# Fitting a helical minibinder to an IrrE N-terminal-like domain

How does a small helical protein cover a surface where leucine and aromatic rings lie beside histidines, glutamines and charged groups? Burying nonpolar atoms is generally favorable, but polar groups stripped of water need new partners. This was the problem posed to a 69-residue minibinder by a site on an IrrE N-terminal-like domain-containing protein from Bacillaceae.

Target sequence: MYTHLEDYIYELYTSIEIKIPADLDKQVIAKKLGVEIIYEEDKLFRFDKEISLIRSDVRQEWMDFGHEIGHYLRHCGCQLNMHRLFIDLQEWQANNFAYHFCVPTFMLDNLYNYKIYDIMQLFNVDYDFAYTRLEMHKSKMLTGGYFNEAYLTRA

Starting binder: SNQWIRQFRQIIDFAEEYLEYGPEEKFSKEAIDNAIFLAKWSRDDFRDDPEIVALSEEIISLLEMMKAQ

Here is the predicted structure of the unmutated complex.
């Protein structure tokens, strides 16, 4: 039915009682996961039970949270001690995680007859993020997983 | 999908050079273990893609060999 990542997201959100798009709030989710959000000016990083975000608009902070929480939940070790190729792999994984974390498949499956702007509003993501996520979802239904290269170079 | 394959082939090329010529700077066993963990997560996330699974397994094998040095 779902990919491994889609199953992981469903189980995670179910365990913290996140069920509908209106439940998607970074402060609520961080609290339920026991993670503290710390704001820094110039960089994103992870520390024991903390993640850092750059102050920006609400949508950008939500998408950045999805990226950083992906690192927090699934990646161990400090990127500073890693070769660039493996840092790049981590960033690809965190981007893929963010797409599914911010716009979960099980929530998309409950929607009917939606457009990109509906996704932007419901899930509080920008146009490019929504477009890429919907292309990934369409591609999975036809052939398999898809990953947007342009978004990966952002970090 | 093609982006994952390109990335994985670059990692394979790097690991093969590391094993053949030796690195200017060796990785710690911990750093290699972290890379193995990442490759296993990619294999699991793309479990329905036999090409990505095969590349992931090759990367894991090469990384284990690097760790044994």
């Amino acid at each position: 039915m779902y990919t491994h990542l889609e199953d992981y997201i469903y189980e995670l959100y179910t365990s913290i009682e996140i069920k509908i798009p209106a439940d998607l709030d970074k402060q609520v989710i961080a609290k339920k996961l026991g993670v503290e959000i710390i704001y820094e000016e110039d960089k994103l990083f992870r520390f024991d039970k903390e993640i850092s975000l750059i102050r920006s608009d609400v949508r950008q902070e939500w998408m950045d949270f999805g990226h950083e929480i992906g690192h927090y939940l699934r990646h161990c070790g400090c990127q500073l001690n890693m070769h660039r190729l493996f840092i790049d792999l981590q960033e690809w994984q965190a981007n893929n995680f963010a797409y599914h974390f911010c716009v979960p498949t099980f929530m998309l499956d409950n929607l009917y007859n939606y457009k990109i702007y509906d996704i932007m509003q419901l899930f509080n993501v920008d146009y490019d993020f929504a477009y890429t996520r919907l292309e990934m979802h369409k591609s999975k239904m036809l052939t398999g997983g898809y990953f947007n290269e342009a978004y990966l170079t952002r970090a | 999908s093609n982006q994952w394959i390109r990335q994985f082939r670059q990692i394979i090329d790097f690991a093969e050079e590391y094993l053949e010529y030796g690195p200017e700077e060796k990785f710690s066993k911990e750093a290699i273990d972290n890379a193995i963990f990442l490759a296993k997560w990619s294999r699991d996330d793309f479990r329905d893609d036999p090409e990505i699974v095969a590349l992931s397994e090759e990367i894991i094998s090469l990384l284990e060999m690097m760790k044994a040095q």

All structures and binding effects described here were computed, not measured. Each round compared one swap in the binder with the reference, meaning the best design so far.

## The surface around target Phe86 and Gln93

Round 1 tested Leu38Arg in binder helix 2. The leucine lay against target His75, Gln90 and Gln93, and its backbone hydrogen-bonded to Gln93. The binder ended up with weaker predicted binding. No reliable pose emerged, but a long, charged side chain may have been hard to accommodate there.

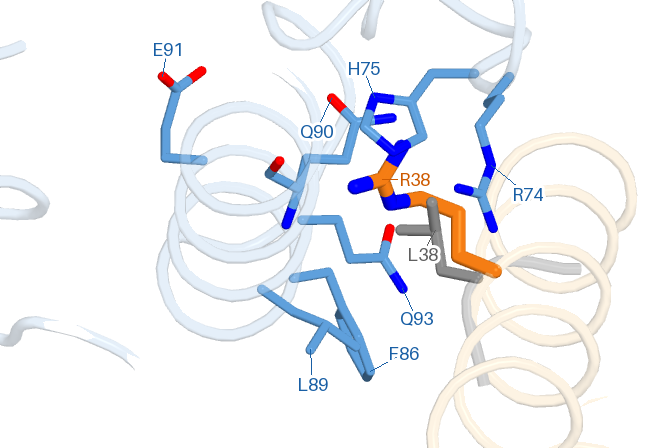
Leu38Arg laid onto the earlier pose, with the old side chain gray, the new one orange and target residues, including His75, Gln90 and Gln93, blue. Each close-up shows one of several predicted models, with close polar atoms joined by dashes; only those that persist from model to model count as bonds in the text.

In round 2, Ala35Gln replaced a helix 2 methyl group that touched target Phe86. The swap hurt computed binding. The variant could not be placed with confidence; glutamine was perhaps too large or too polar beside the ring.

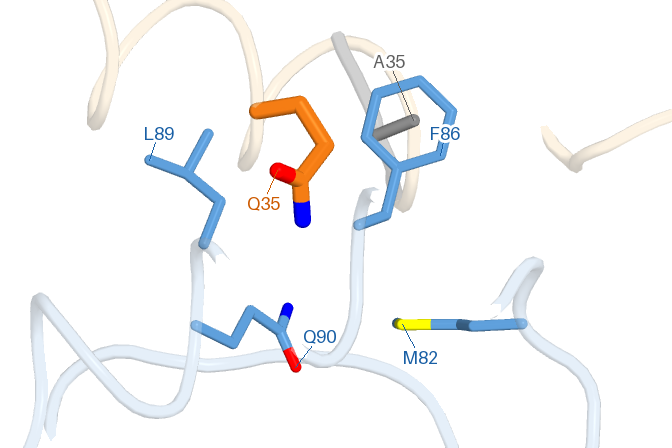
Ala35Gln with target Met82, Phe86, Leu89 and Gln90.

Round 3 shortened a helix 1 residue that contacted target Leu85, Phe86 and Leu89. This variant, Ile11Val, behaved as a poorer binder in the prediction. Its contacts were uncertain, though losing a carbon plausibly left this nonpolar patch less well covered.

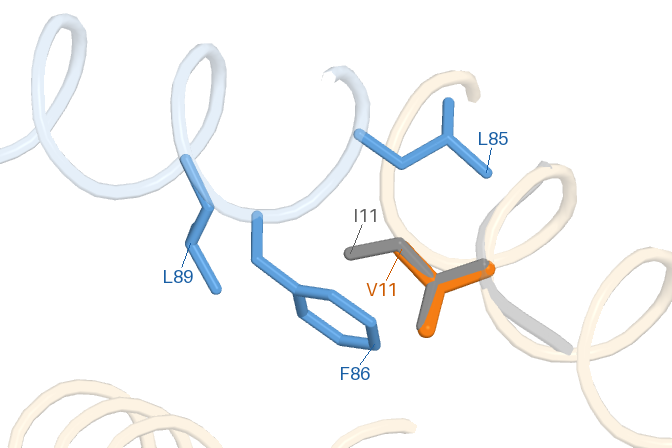
Ile11Val laid onto the earlier pose, with target Leu85, Phe86 and Leu89.

Round 4 made Trp41Ile in helix 2, where the indole rested on target Arg74. Predicted binding strength was higher than for the reference. Isoleucine touched both Arg74 and Gln93 of the target, suggesting that a compact hydrophobic group fitted better. The swap was carried forward.

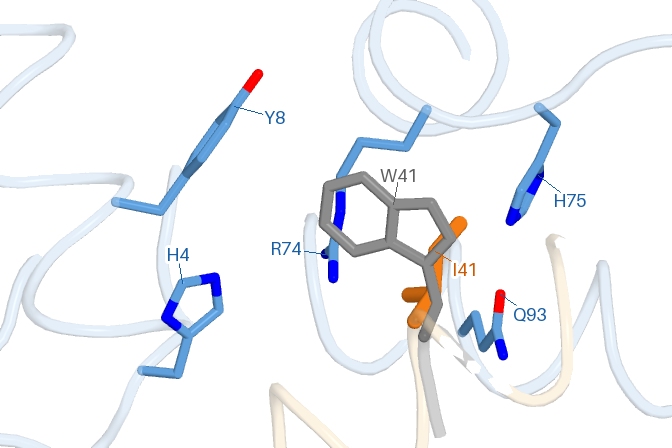
Trp41Ile with target Arg74, His75 and Gln93.

In round 5, Leu63Trp enlarged a helix 3 residue that met target Phe86. The binder ended up far worse in computed binding. No dependable structure was obtained, but the indole may have crowded the interface or the binder's own helices.

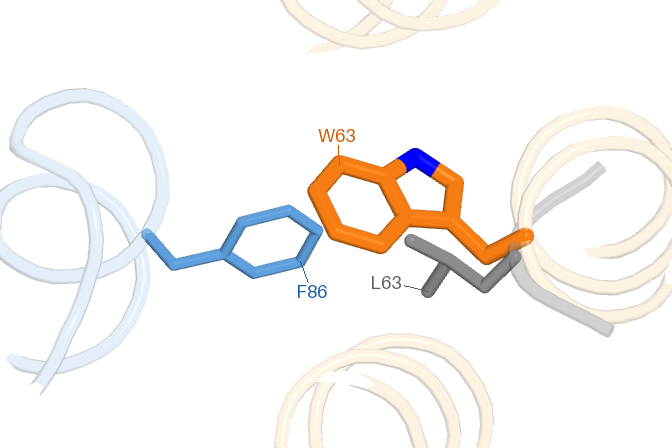
Leu63Trp with target Phe86.

Round 6 evaluated Ile41Ser, replacing the side chain that lay against target Arg74 and Gln93. This severely hurt predicted binding. Although the new arrangement was unresolved, serine probably offered too little nonpolar surface to cover the carbon portions of those side chains.

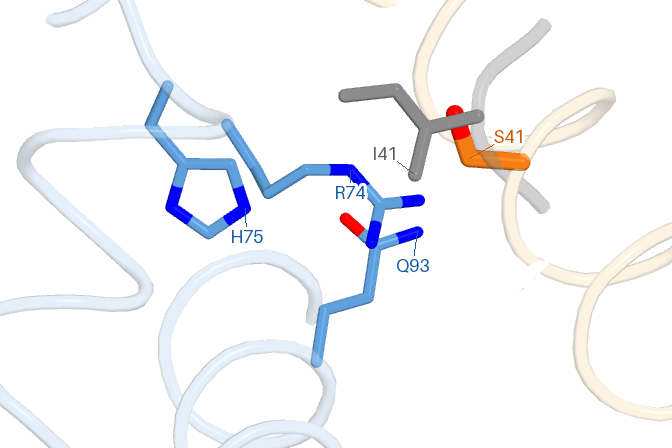
Ile41Ser with target Arg74, His75 and Gln93.

## Binder helix 1 beside target Leu89

Round 7 introduced Phe8Leu, removing a ring that contacted target Leu89. The variant behaved as an improved binder in the model. The new leucine only grazed Leu89, while binder Leu38 gained contact with target Phe86, so the benefit may have come from neighboring residues settling differently. This variant became the reference.

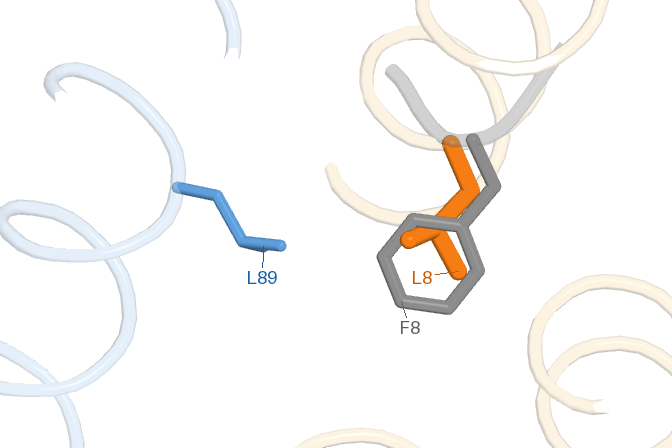
Phe8Leu with target Leu89.

In round 8, Trp4Val replaced an indole spanning target Leu89, Trp92, Gln93 and Asn96. Computed binding strength fell below that of the reference. Valine touched only Trp92. Binder Gln7 moved its hydrogen bond from the backbone of target Leu85 to that of Asp88, and binder Leu8 and Gln10 gained contacts with target Leu89 and Leu85, respectively. Valine's short, beta-branched side chain may have suited this helical position poorly.

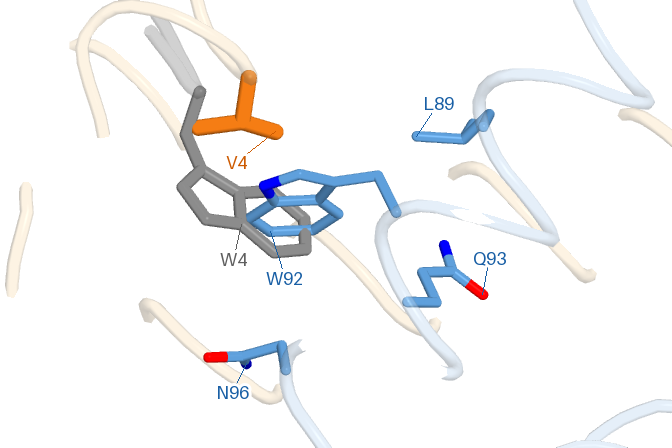
Trp4Val with target Leu89, Trp92, Gln93 and Asn96.

## Binder helix 2 and the target histidines

Round 9 tested Leu38Gln, at a leucine that now touched target His75, Phe86 and Gln90. The binder ended up with much weaker predicted binding. Glutamine added a hydrogen bond to His75 and kept the backbone bond to target Gln93, but lost Phe86. Binder Phe37 reached target Cys76, while binder Ser42 lost its hydrogen bond to Gln93. Together with the arginine result, this suggested that position 38 needed a nonpolar side chain despite its polar neighbors.

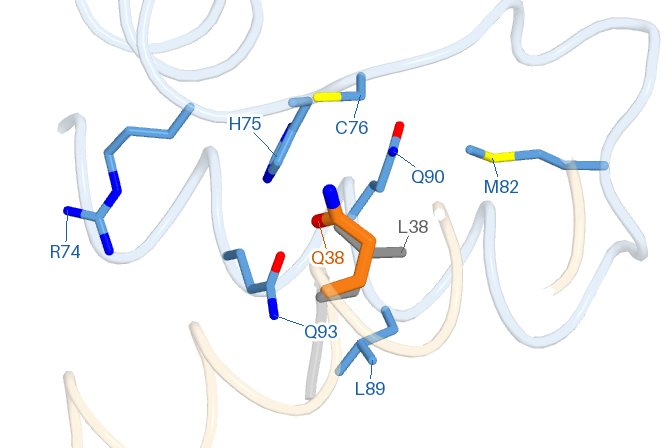
Leu38Gln with target His75, Cys76, Gln90 and Gln93.

Round 10 evaluated Asp44Tyr, where the aspartate sat against target His4. The swap greatly hurt modelled binding. Tyrosine kept that contact and added a hydrogen bond to the His4 backbone, so the contacts did not explain the loss.

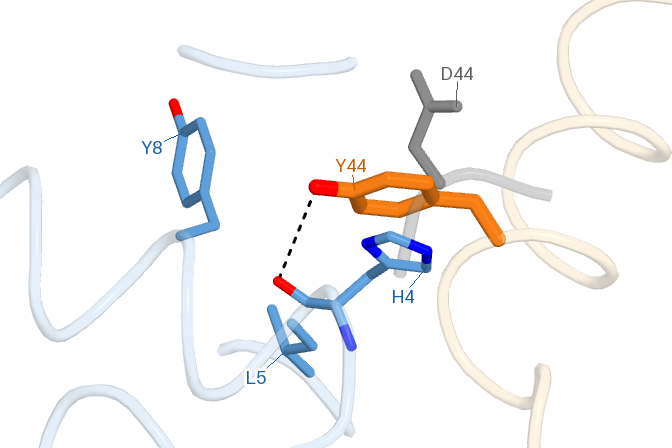
Asp44Tyr with target His4, Leu5 and Tyr8.

## The binder's N-terminal end and target Trp92

In round 11, Gln3Ser shortened a helix 1 side chain lying on target Trp92. The variant was predicted to bind about as well as the reference. Serine still touched Trp92, implying that glutamine's length added little. The reference kept Gln3.

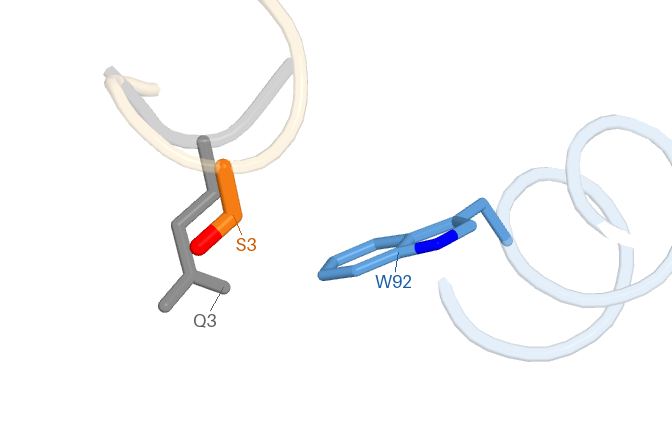
Gln3Ser with target Trp92.

Round 12 tried Trp4Leu, again replacing the indole that covered target Leu89, Trp92, Gln93 and Asn96. Predicted binding strength rose above that of the reference. Leucine retained only Trp92, and binder Gln7 switched partners as in round 8. Binder Leu8 and Phe46 gained contacts with target Leu89 and Trp92, respectively, while binder Arg47 lost a hydrogen bond to the backbone of target Tyr2. Leucine may have allowed closer packing than tryptophan while favoring the helix more than valine. The swap was kept.

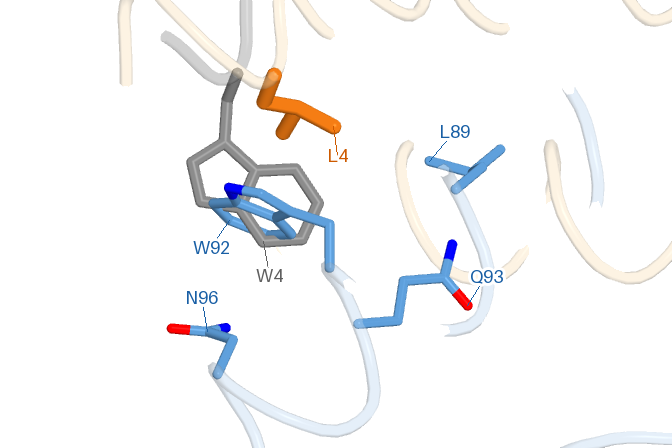
Trp4Leu with target Leu89, Trp92, Gln93 and Asn96.

In round 13, Leu4Ile exchanged the leucine on target Trp92 for its isomer. The binder ended up binding worse in the calculation. Its contacts were unchanged and offered no explanation, but isoleucine shares valine's beta branch, which may have been unfavorable in this helix.

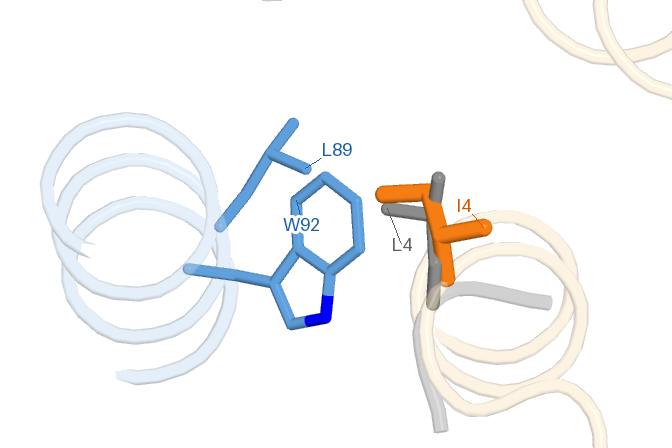
Leu4Ile with target Leu89 and Trp92.

## The target loop around Cys76 and His83

Round 14 evaluated Phe14Leu in helix 1, where the ring met target His83, Leu85 and Phe86. The swap neither helped nor hurt predicted binding appreciably. Leucine preserved those contacts, although binder Leu63 lost touch with target Phe86. Aromaticity therefore seemed dispensable, but Phe14 stayed in the reference.

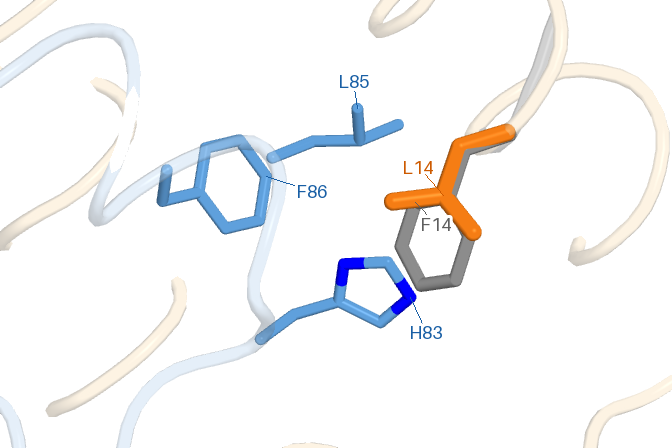
Phe14Leu with target His83, Leu85 and Phe86.

Round 15 replaced the same ring on target His83, Leu85 and Phe86 with a small polar group. Variant Phe14Ser behaved as a badly compromised binder in the model. Serine scarcely reached Leu85, and binder Leu38 lost contact with target Phe86. The likely cause was the loss of hydrophobic cover.

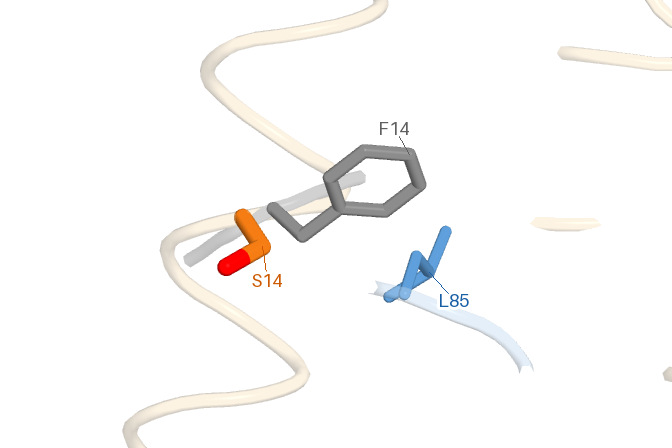
Phe14Ser with target Leu85, the old binder laid onto the new pose.

In round 16, Phe14Ile put a branched hydrocarbon in place of that ring, facing the same target patch. Computed binding strength was lower than for the reference. Isoleucine kept target His83 but lost Leu85 and Phe86, while binder Phe27 gained target Met82. Since leucine had been tolerated, shape apparently mattered as well as hydrophobicity.

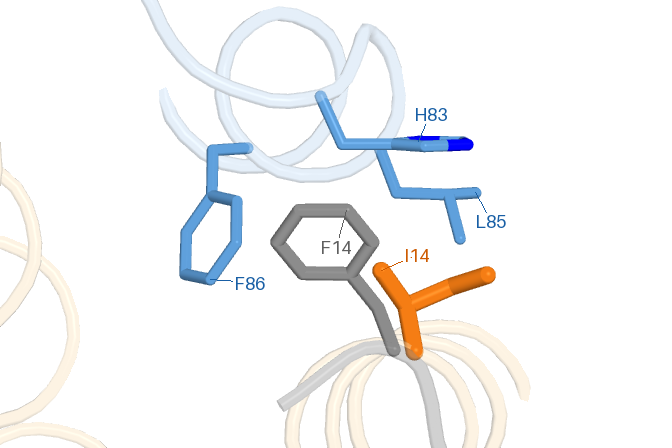
Phe14Ile with target His83, Leu85 and Phe86.

Round 17 tested Phe37Lys in helix 2, where the ring only brushed target Arg74. The binder ended up with stronger predicted binding. Lysine made marginal contact with target Cys76, and binder Phe27 gained contact with target Phe86. The benefit may have been indirect, arising from that packing or from replacing a little-used hydrophobic ring with a readily hydrated group. The swap was retained.

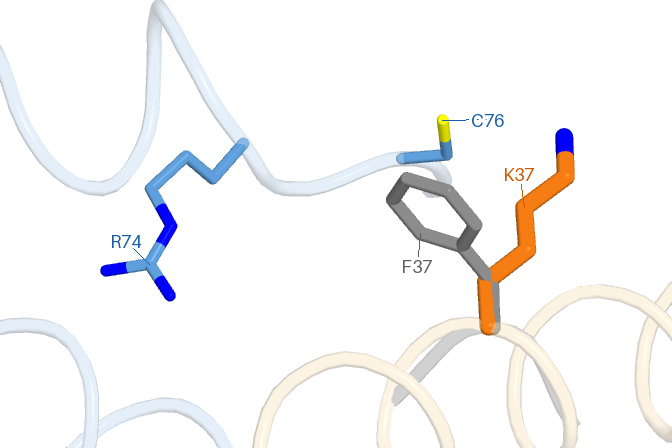
Phe37Lys with target Arg74 and Cys76.

## The interface as a whole

The best design was Trp4Leu + Phe8Leu + Phe37Lys + Trp41Ile. It was predicted to bind far better than the starting binder, and its interface was modelled with confidence.

Final binder: SNQLIRQLRQIIDFAEEYLEYGPEEKFSKEAIDNAIKLAKISRDDFRDDPEIVALSEEIISLLEMMKAQ

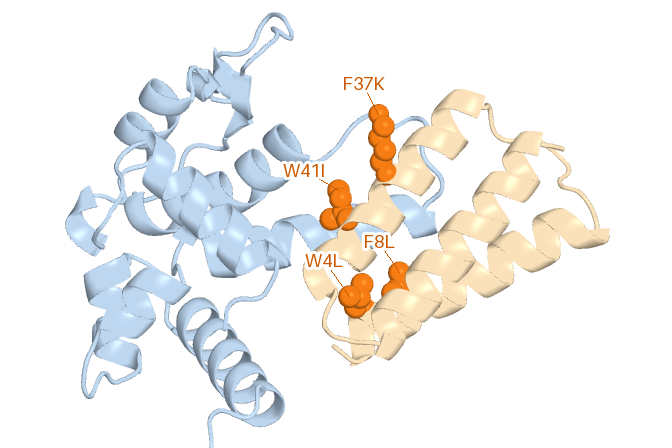
The final complex, with the target pale blue, the binder pale orange and the side chains that differ from the start as orange spheres.

The predictions favored nonpolar cover over target Leu85, Phe86 and Leu89. On the binder, this meant isoleucine at 11, phenylalanine or leucine at 14, a small alanine at 35, and leucines at 8, 38 and 63. Nearby, leucine at 4 suited target Trp92, and isoleucine at 41 suited target Arg74 and Gln93. At the margins, position 3 tolerated serine, and position 37 preferred lysine to phenylalanine.

Polar contacts completed the modelled interface. Binder Ser42 hydrogen-bonded to target Gln93, and binder Asp45 and Arg47 formed salt bridges with target Arg74 and Asp7, respectively, although no swap tested their contributions.

The predictions disfavored the polar replacements tried at binder positions 14, 35, 38 and 41, beta-branched residues at 4 and 14, a shorter side chain at 11, and large aromatics at 44 and 63. Overall, they favored hydrophobic side chains of matching shape over added bulk or added hydrogen bonds.